The target was the HTH hxlR-type domain-containing protein from Bacillota.

Target sequence: MIEYKNKKYVCLLDLGFETIRGKWKSIIICHLYKGPKRFLELQRVTSGVSQKVLTEKLKELEEEEIVERIVYAEVPPRVEYKLSEKGRELGKAMKLIEEWSVKYYGNK

Starting minibinder sequence: GSPLSRAVLEELQDARQDFQDRGGSMDDLIARLMRILPNDPQFIRYLRAARRQAGSPEDLLEAVIDILTVLDDRLAAAEQ

Structure prediction before any mutation:
Amino acid sequence: MIEYKNKKYVCLLDLGFETIRGKWKSIIICHLYKGPKRFLELQRVTSGVSQKVLTEKLKELEEEEIVERIVYAEVPPRVEYKLSEKGRELGKAMKLIEEWSVKYYGNK
Amino acid sequence: GSPLSRAVLEELQDARQDFQDRGGSMDDLIARLMRILPNDPQFIRYLRAARRQAGSPEDLLEAVIDILTVLDDRLAAAEQ
């Protein structure tokens, strides 16, 4: 049993999947794997996500140190989101799952 | 009270959609945003700079989201 943030997990793989639980986090990671994105840019590629939900998911990913917010010291400020080193390693795993999905479920 | 409150985010999304559907001048978009966004000197300074630099209404809206994100962090820190 693994304990993390007052929750118990059967093993580290179980904990790993919890970090991307839900519809949007894995999709966000996959798009940020392609490069940093601004908020509306990210919303456009995560079709169907509301601004509120995207804000919440980015905050959760930042708290887990999977996503980093880059604030450029400009006037006006520019904000981008990118994967951390931790997030890029997770992104590699997400790309492998995507490839698997294309192989067995893709017909485009 | 966050600058990215549900009401503000909904108004921004509505303004974006209306502009995409109907068009209009960048100044018309600014006037609408000034009605719904904080009357904060730093926000106004940033909004003016964004208006000068934006090549399109989408660029302006993206800049407004970024400005509010920075202000939201400042307000969240002050509430601690």
């Amino acid at each position: 049993m693994i304990e993390y943030k007052n929750k118990k997990y059967v093993c580290l793989l179980d904990l790993g999947f919890e970090t991307i639980r839900g519809k949007w986090k894995s999709i966000i990671i996959c798009h940020l794997y392609k490069g940093p994105k601004r908020f509306l840019e990210l919303q456009r590629v995560t079709s169907g996500v509301s601004q509120k939900v995207l804000t919440e998911k980015l905050k959760e990913l930042e708290e887990e140190e999977i996503v980093e917010r880059i604030v450029y010291a400009e006037v006006p400020p520019r904000v981008e989101y990118k994967l951390s080193e931790k997030g890029r390693e997770l992104g590699k795993a997400m790309k492998l799952i995507e490839e698997w999905s294309v192989k067995y479920y893709g017909n485009k | 009270g966050s600058p990215l409150s549900r009401a503000v985010l909904e108004e921004l999304q509505d303004a974006r959609q209306d502009f995409q559907d109907r068009g209009g001048s960048m100044d018309d978009l600014i006037a609408r945003l000034m009605r719904i966004l904080p009357n904060d000197p730093q926000f106004i300074r940033y909004l003016r700079a964004a208006r000068r630099q934006a090549g399109s209404p989408e660029d302006l809206l993206e800049a407004v989201i970024d400005i509010l994100t920075v202000l939201d962090d400042r307000l969240a820190a002050a509430e601690q």

Every structure and every effect on binding described here was predicted by computation rather than measured.

In the first round, as a result of the binder mutations R6H (helix 1), E62A and D66L (both helix 4), much of the predicted affinity was lost. No reliable pose remained. D66 had formed a salt bridge with target R38 and a hydrogen bond to the backbone of V79, while E62 had bonded to the backbone of target L40. Neither leucine nor alanine can make such side-chain bonds, which probably outweighed any relief from moving R6's charge away from target K52.

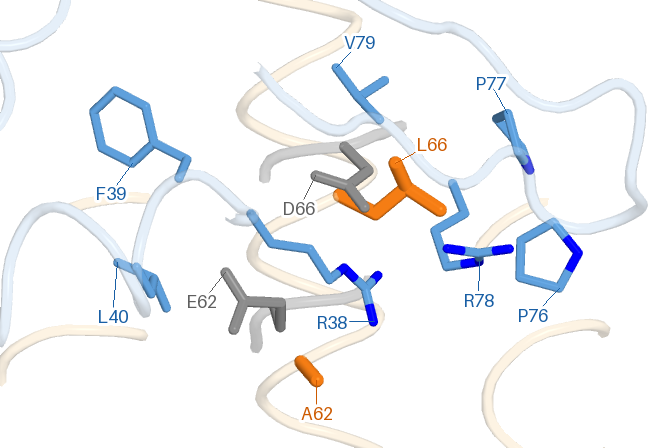
E62A and D66L laid onto the earlier pose near target R38, L40 and V79, with old side chains gray, new ones orange and target residues blue. Only one of the repeated predictions is pictured each time, with dashes for its possible hydrogen bonds; only those that persist from model to model count as bonds in the text.

With Y46R (helix 3), L61I and I67V (helix 4) engineered into the binder, the target was predicted to find it a far looser partner. The complex could not be modelled with confidence. Y46 had rested on the target's V75–P76–P77 loop and I67 on its two prolines, whereas L61 only grazed target L40. A charged arginine and a shorter valine plausibly covered this nonpolar loop less well.

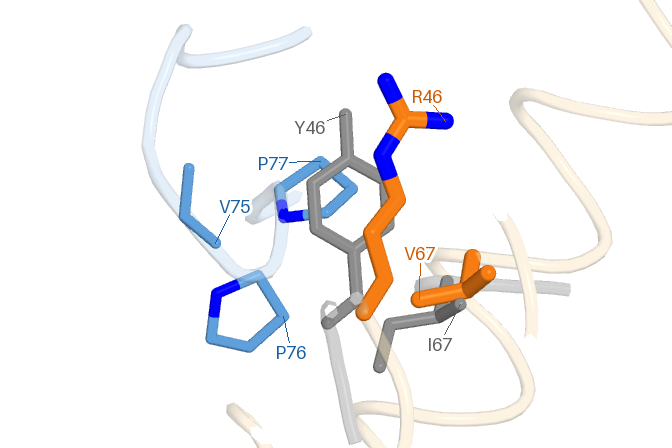
Y46R and I67V beside target V75, P76 and P77.

The binder bearing E10R, Q13R (helix 1) and E62Q was predicted to engage the target more tightly than the starting design did. Q62 kept the glutamate's packing on target R38 and L40 and its hydrogen bond to the L40 backbone. Position 10 still made no lasting contact, and R13 merely brushed target Q51, so the contacts did not explain the gain. All three mutations were carried forward in the running best.

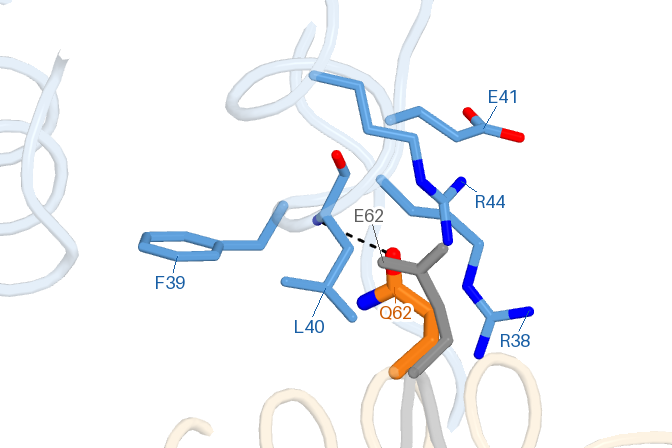
E62Q among target R38, F39, L40, E41 and R44.

Binding was next evaluated for V70I and D73E in helix 4, which together hurt it in the prediction. I70 extended the valine's packing from target P77 to V71 and V79, and E73 retained the salt bridge with target R69. The contacts offered no clear cause for the decline.

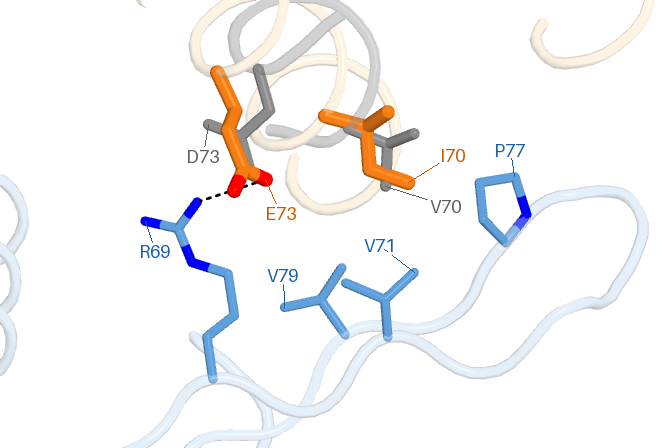
V70I and D73E near target R69, V71, P77 and V79.

In predicted binding, the variant with L9M (helix 1), L61V and A63S (helix 4) was essentially unchanged. M9 and V61 settled against target Q51 and L40, respectively, which the leucines had only skimmed, and S63 lightly touched target R38 and P76. These peripheral adjustments were not retained.

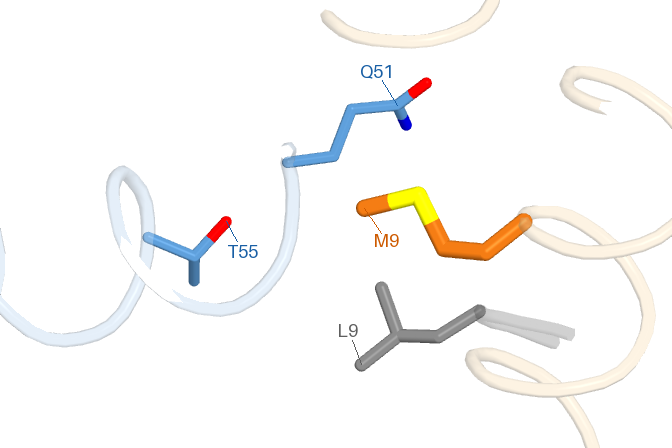
L9M beside target Q51 and T55.

In the variant with A63M, I65L and D66E, all in helix 4, the modelled interaction was weakened. E66 reproduced the aspartate's contacts, and M63 hardly reached the target. However, L65 packed on target F39 alone, where isoleucine had also covered L40, and binder I67 lost target P77. Small changes in side-chain shape may have disturbed the seating of the helix.

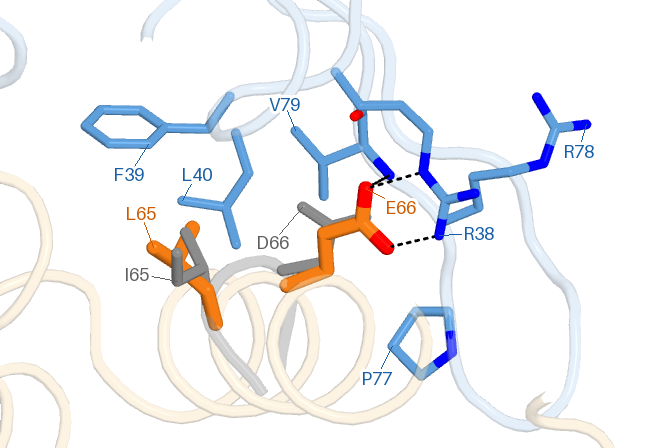
D66E and I65L near target R38, F39, L40 and V79.

As a result of L61Y and D66W, predicted affinity fell sharply. No dependable pose emerged. Tryptophan could not replace the aspartate's salt bridge with target R38, and the two rings may have been too bulky for the space beside target L40, R78 and V79.

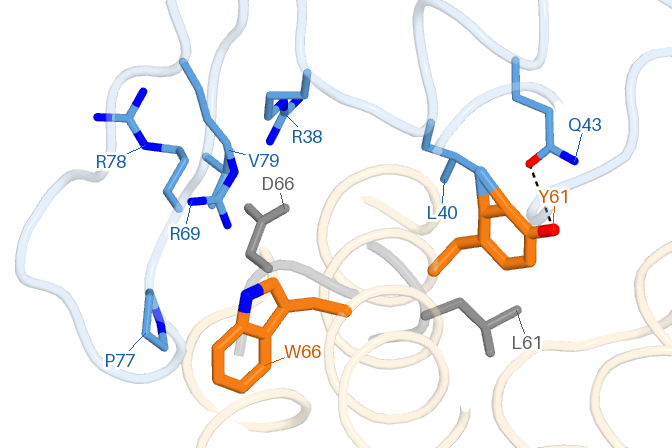
D66W and L61Y near target R38, L40, R78 and V79.

Engineering in P3E, Q62R and D66Y was expected to give the target a much looser partner. The binder's placement became uncertain. P3, in a loop, had made no steady contact, so the helix 4 mutations were the likelier cause: they removed the acid paired with target R38 and put a positive charge where Q62 had packed against that same arginine.

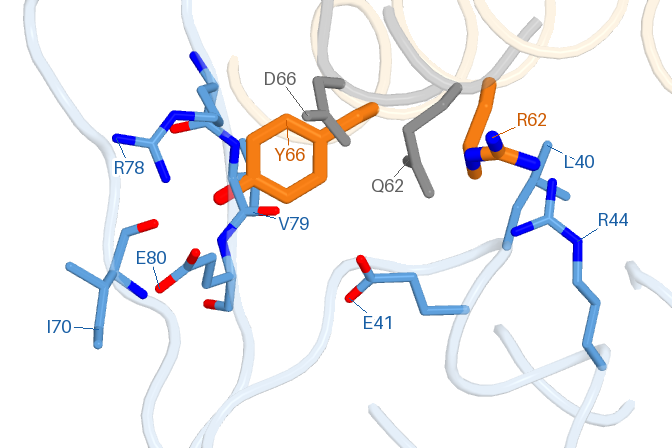
D66Y and Q62R laid onto the earlier pose near target L40, R44, R78 and V79.

The binder bearing I65L, I67M and D73H was modelled as engaging the target far less tightly than the running best did. It had no trustworthy pose. The isoleucines had packed on target F39 and L40 and on P76 and P77, respectively, and D73 had paired with target R69. Reshaping both nonpolar contacts while removing a salt bridge was probably more than helix 4 could accommodate.

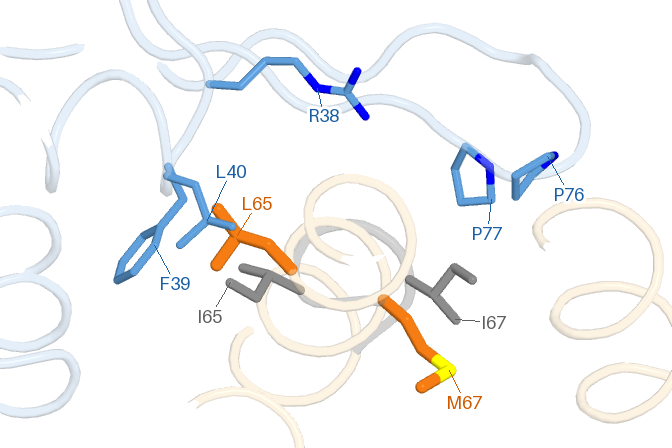
I67M and I65L laid onto the earlier pose near target F39, L40, P76 and P77.

When binding was computed for L9F and E58K, the pair hurt it severely. In helix 4, E58 had formed a salt bridge with target R44, whereas K58 only grazed L40. The pose shifted, F9 lost the leucine's light contact with target Q51, and binder R16 lost a hydrogen bond to target Q43. Repulsion between the lysine and R44 was a plausible contributor.

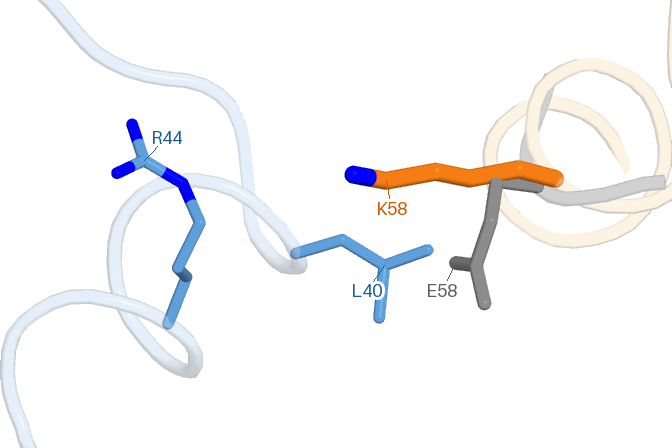
E58K beside target L40 and R44.

As for predicted binding, the variant with L12F, R13I (helix 1) and A50G (helix 3) was impaired. I13 gained packing on target Q51, but F12 lost the leucine's contact with it. G50 scarcely touched target P76, against which the alanine methyl had fitted. Glycine also tends to destabilize helices, which may have added to the cost.

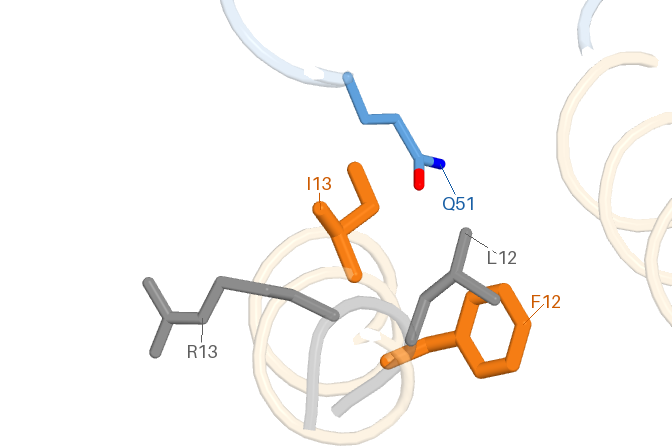
R13I and L12F beside target Q51.

In the variant with L12H, Q62D and D66M, the predicted interaction was greatly weakened. No pose could be assigned confidently. Histidine replaced a leucine that had packed on target Q51, and D62 may have been too short to reach the target L40 backbone. Methionine, like every uncharged replacement for D66 before it, gave up the salt bridge with target R38.

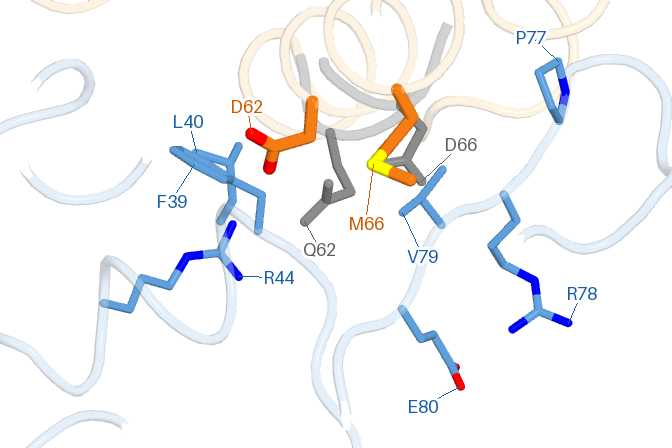
D66M and Q62D laid onto the earlier pose near target L40, R44, R78 and V79.

As a result of R16S (helix 1) and Y46W, a large amount of predicted affinity was gained. W46 covered target V75, P76 and P77 as tyrosine had, but with a broader ring suited to stacking on prolines. R16 had hydrogen-bonded to target Q43 and Q51; S16 bonded to Q51 alone, adding a backbone hydrogen bond. Binder Q17 now packed on target Q51 and bonded to its backbone, and binder Q20 bonded to target Q43. The small serine may have let helix 1 approach more closely, although the two mutations were never tested apart. Both joined the running best.

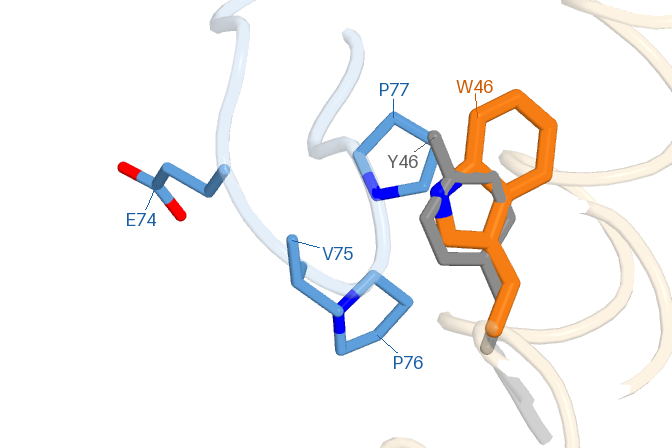
Y46W against target E74, V75, P76 and P77.

With R45Y (helix 3), L61T and D73Y engineered in, the target was predicted to find the binder much the same partner. Y45 and T61 kept their predecessors' packing on target V75 and L40, respectively, though binder W46 lost V75. Y73 exchanged the salt bridge for packing on target R69 and hydrogen bonds to target E62 and R69, which may have compensated. The running best was kept.

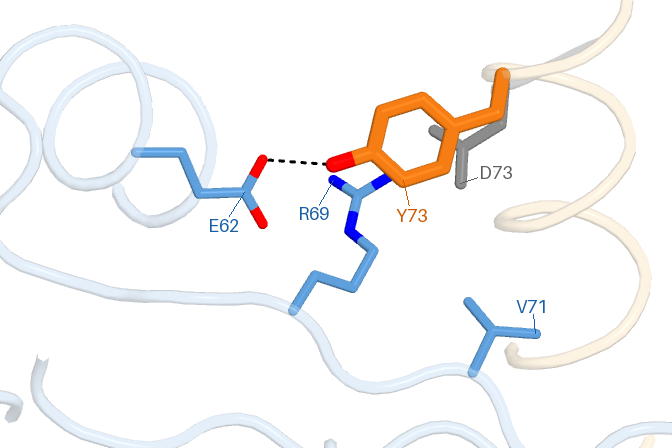
D73Y near target E62, R69 and V71.

The binder bearing E58F and L61N was computed to engage the target about as tightly as the running best did. F58 replaced the salt bridge with packing on target L40 and R44, N61 stayed against L40, and binder Q62 gained a hydrogen bond to the target E41 backbone. Against this, binder S16 and I65 lost contacts with target Q51, and W46 lost target V75. The charge at position 58 thus appeared replaceable, but neither mutation was adopted.

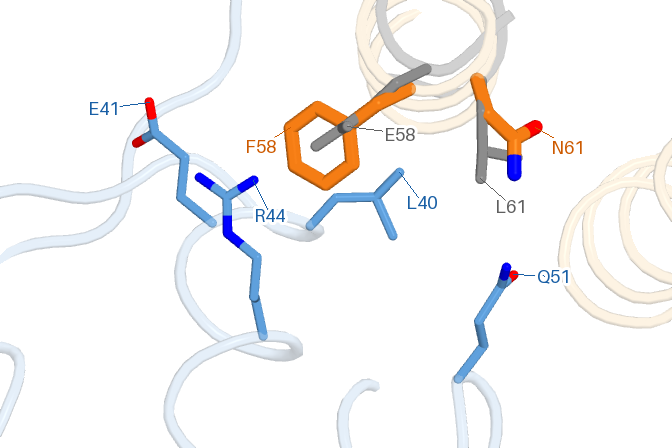
E58F and L61N near target L40, E41, R44 and Q51.

Binding was then evaluated for R45P and A50M, which did it great harm in the prediction. The model gave no convincing pose. R45 had lain against target V75 and A50 against P76. Proline may have distorted helix 3, and methionine may have overfilled a space suited to a methyl group.

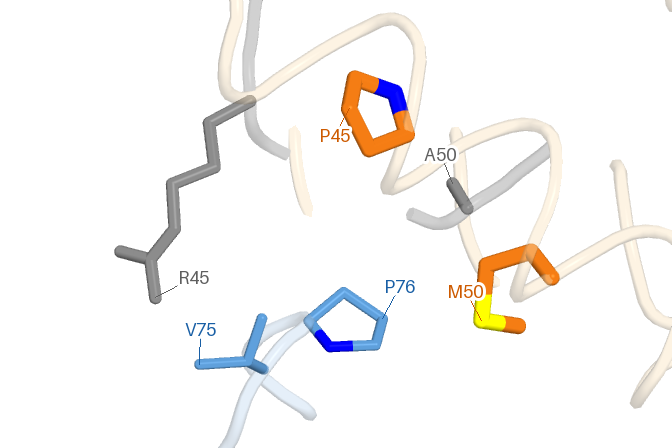
A50M and R45P beside target V75 and P76.

In terms of predicted binding, the variant with Q20L (helix 1) and D73N was impaired. L20 only skimmed target L40 and Q43, forfeiting the glutamine's hydrogen bonds to Q43 and Q51. N73 reduced the salt bridge with target R69 to a hydrogen bond, and binder W46 lost target V75. The weaker polar contacts at either site could have accounted for the decline.

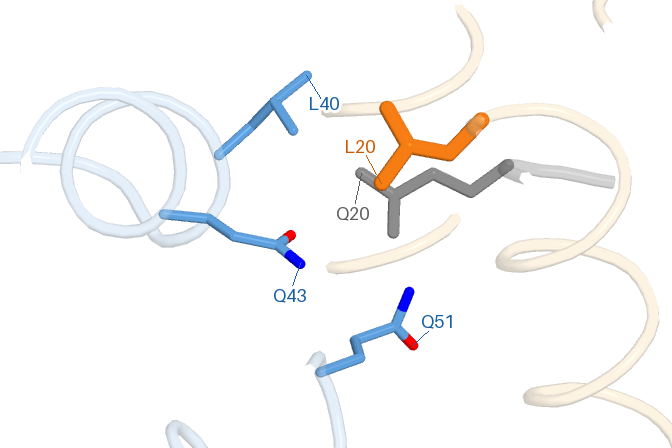
Q20L near target L40, Q43 and Q51.

The best design overall carried E10R, Q13R, R16S, Y46W and E62Q. It had a confidently modelled interface and was predicted to bind far better than the starting design.

Final sequence: GSPLSRAVLRELRDASQDFQDRGGSMDDLIARLMRILPNDPQFIRWLRAARRQAGSPEDLLQAVIDILTVLDDRLAAAEQ

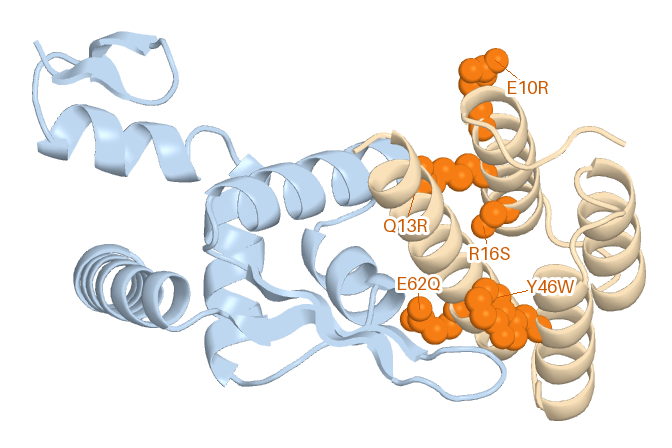
The final complex, with the target pale blue, the binder pale orange and the side chains that differ from the start as orange spheres.

Although no mutation was tested alone, the predictions favored a consistent arrangement. Helix 4 carried much of the interface, with aspartate at binder position 66 meeting target R38 and the V79 backbone, glutamine at 62 bonding to the target L40 backbone, and I65, I67 and V70 supplying nonpolar packing. The target's V75–P76–P77 loop was best matched by a large aromatic at binder position 46 and alanine at 50. Target Q43 and Q51 suited neutral polar partners on helix 1, namely S16, Q17 and Q20. Binder positions 58 and 73, facing target R44 and R69, accepted their original acids or aromatic rings, and position 61 tolerated valine, threonine and asparagine. The predictions argued against uncharged residues at binder position 66, positive charges at 46, 58 or 62, leucine at 65, and proline or glycine where helix 3 met the target.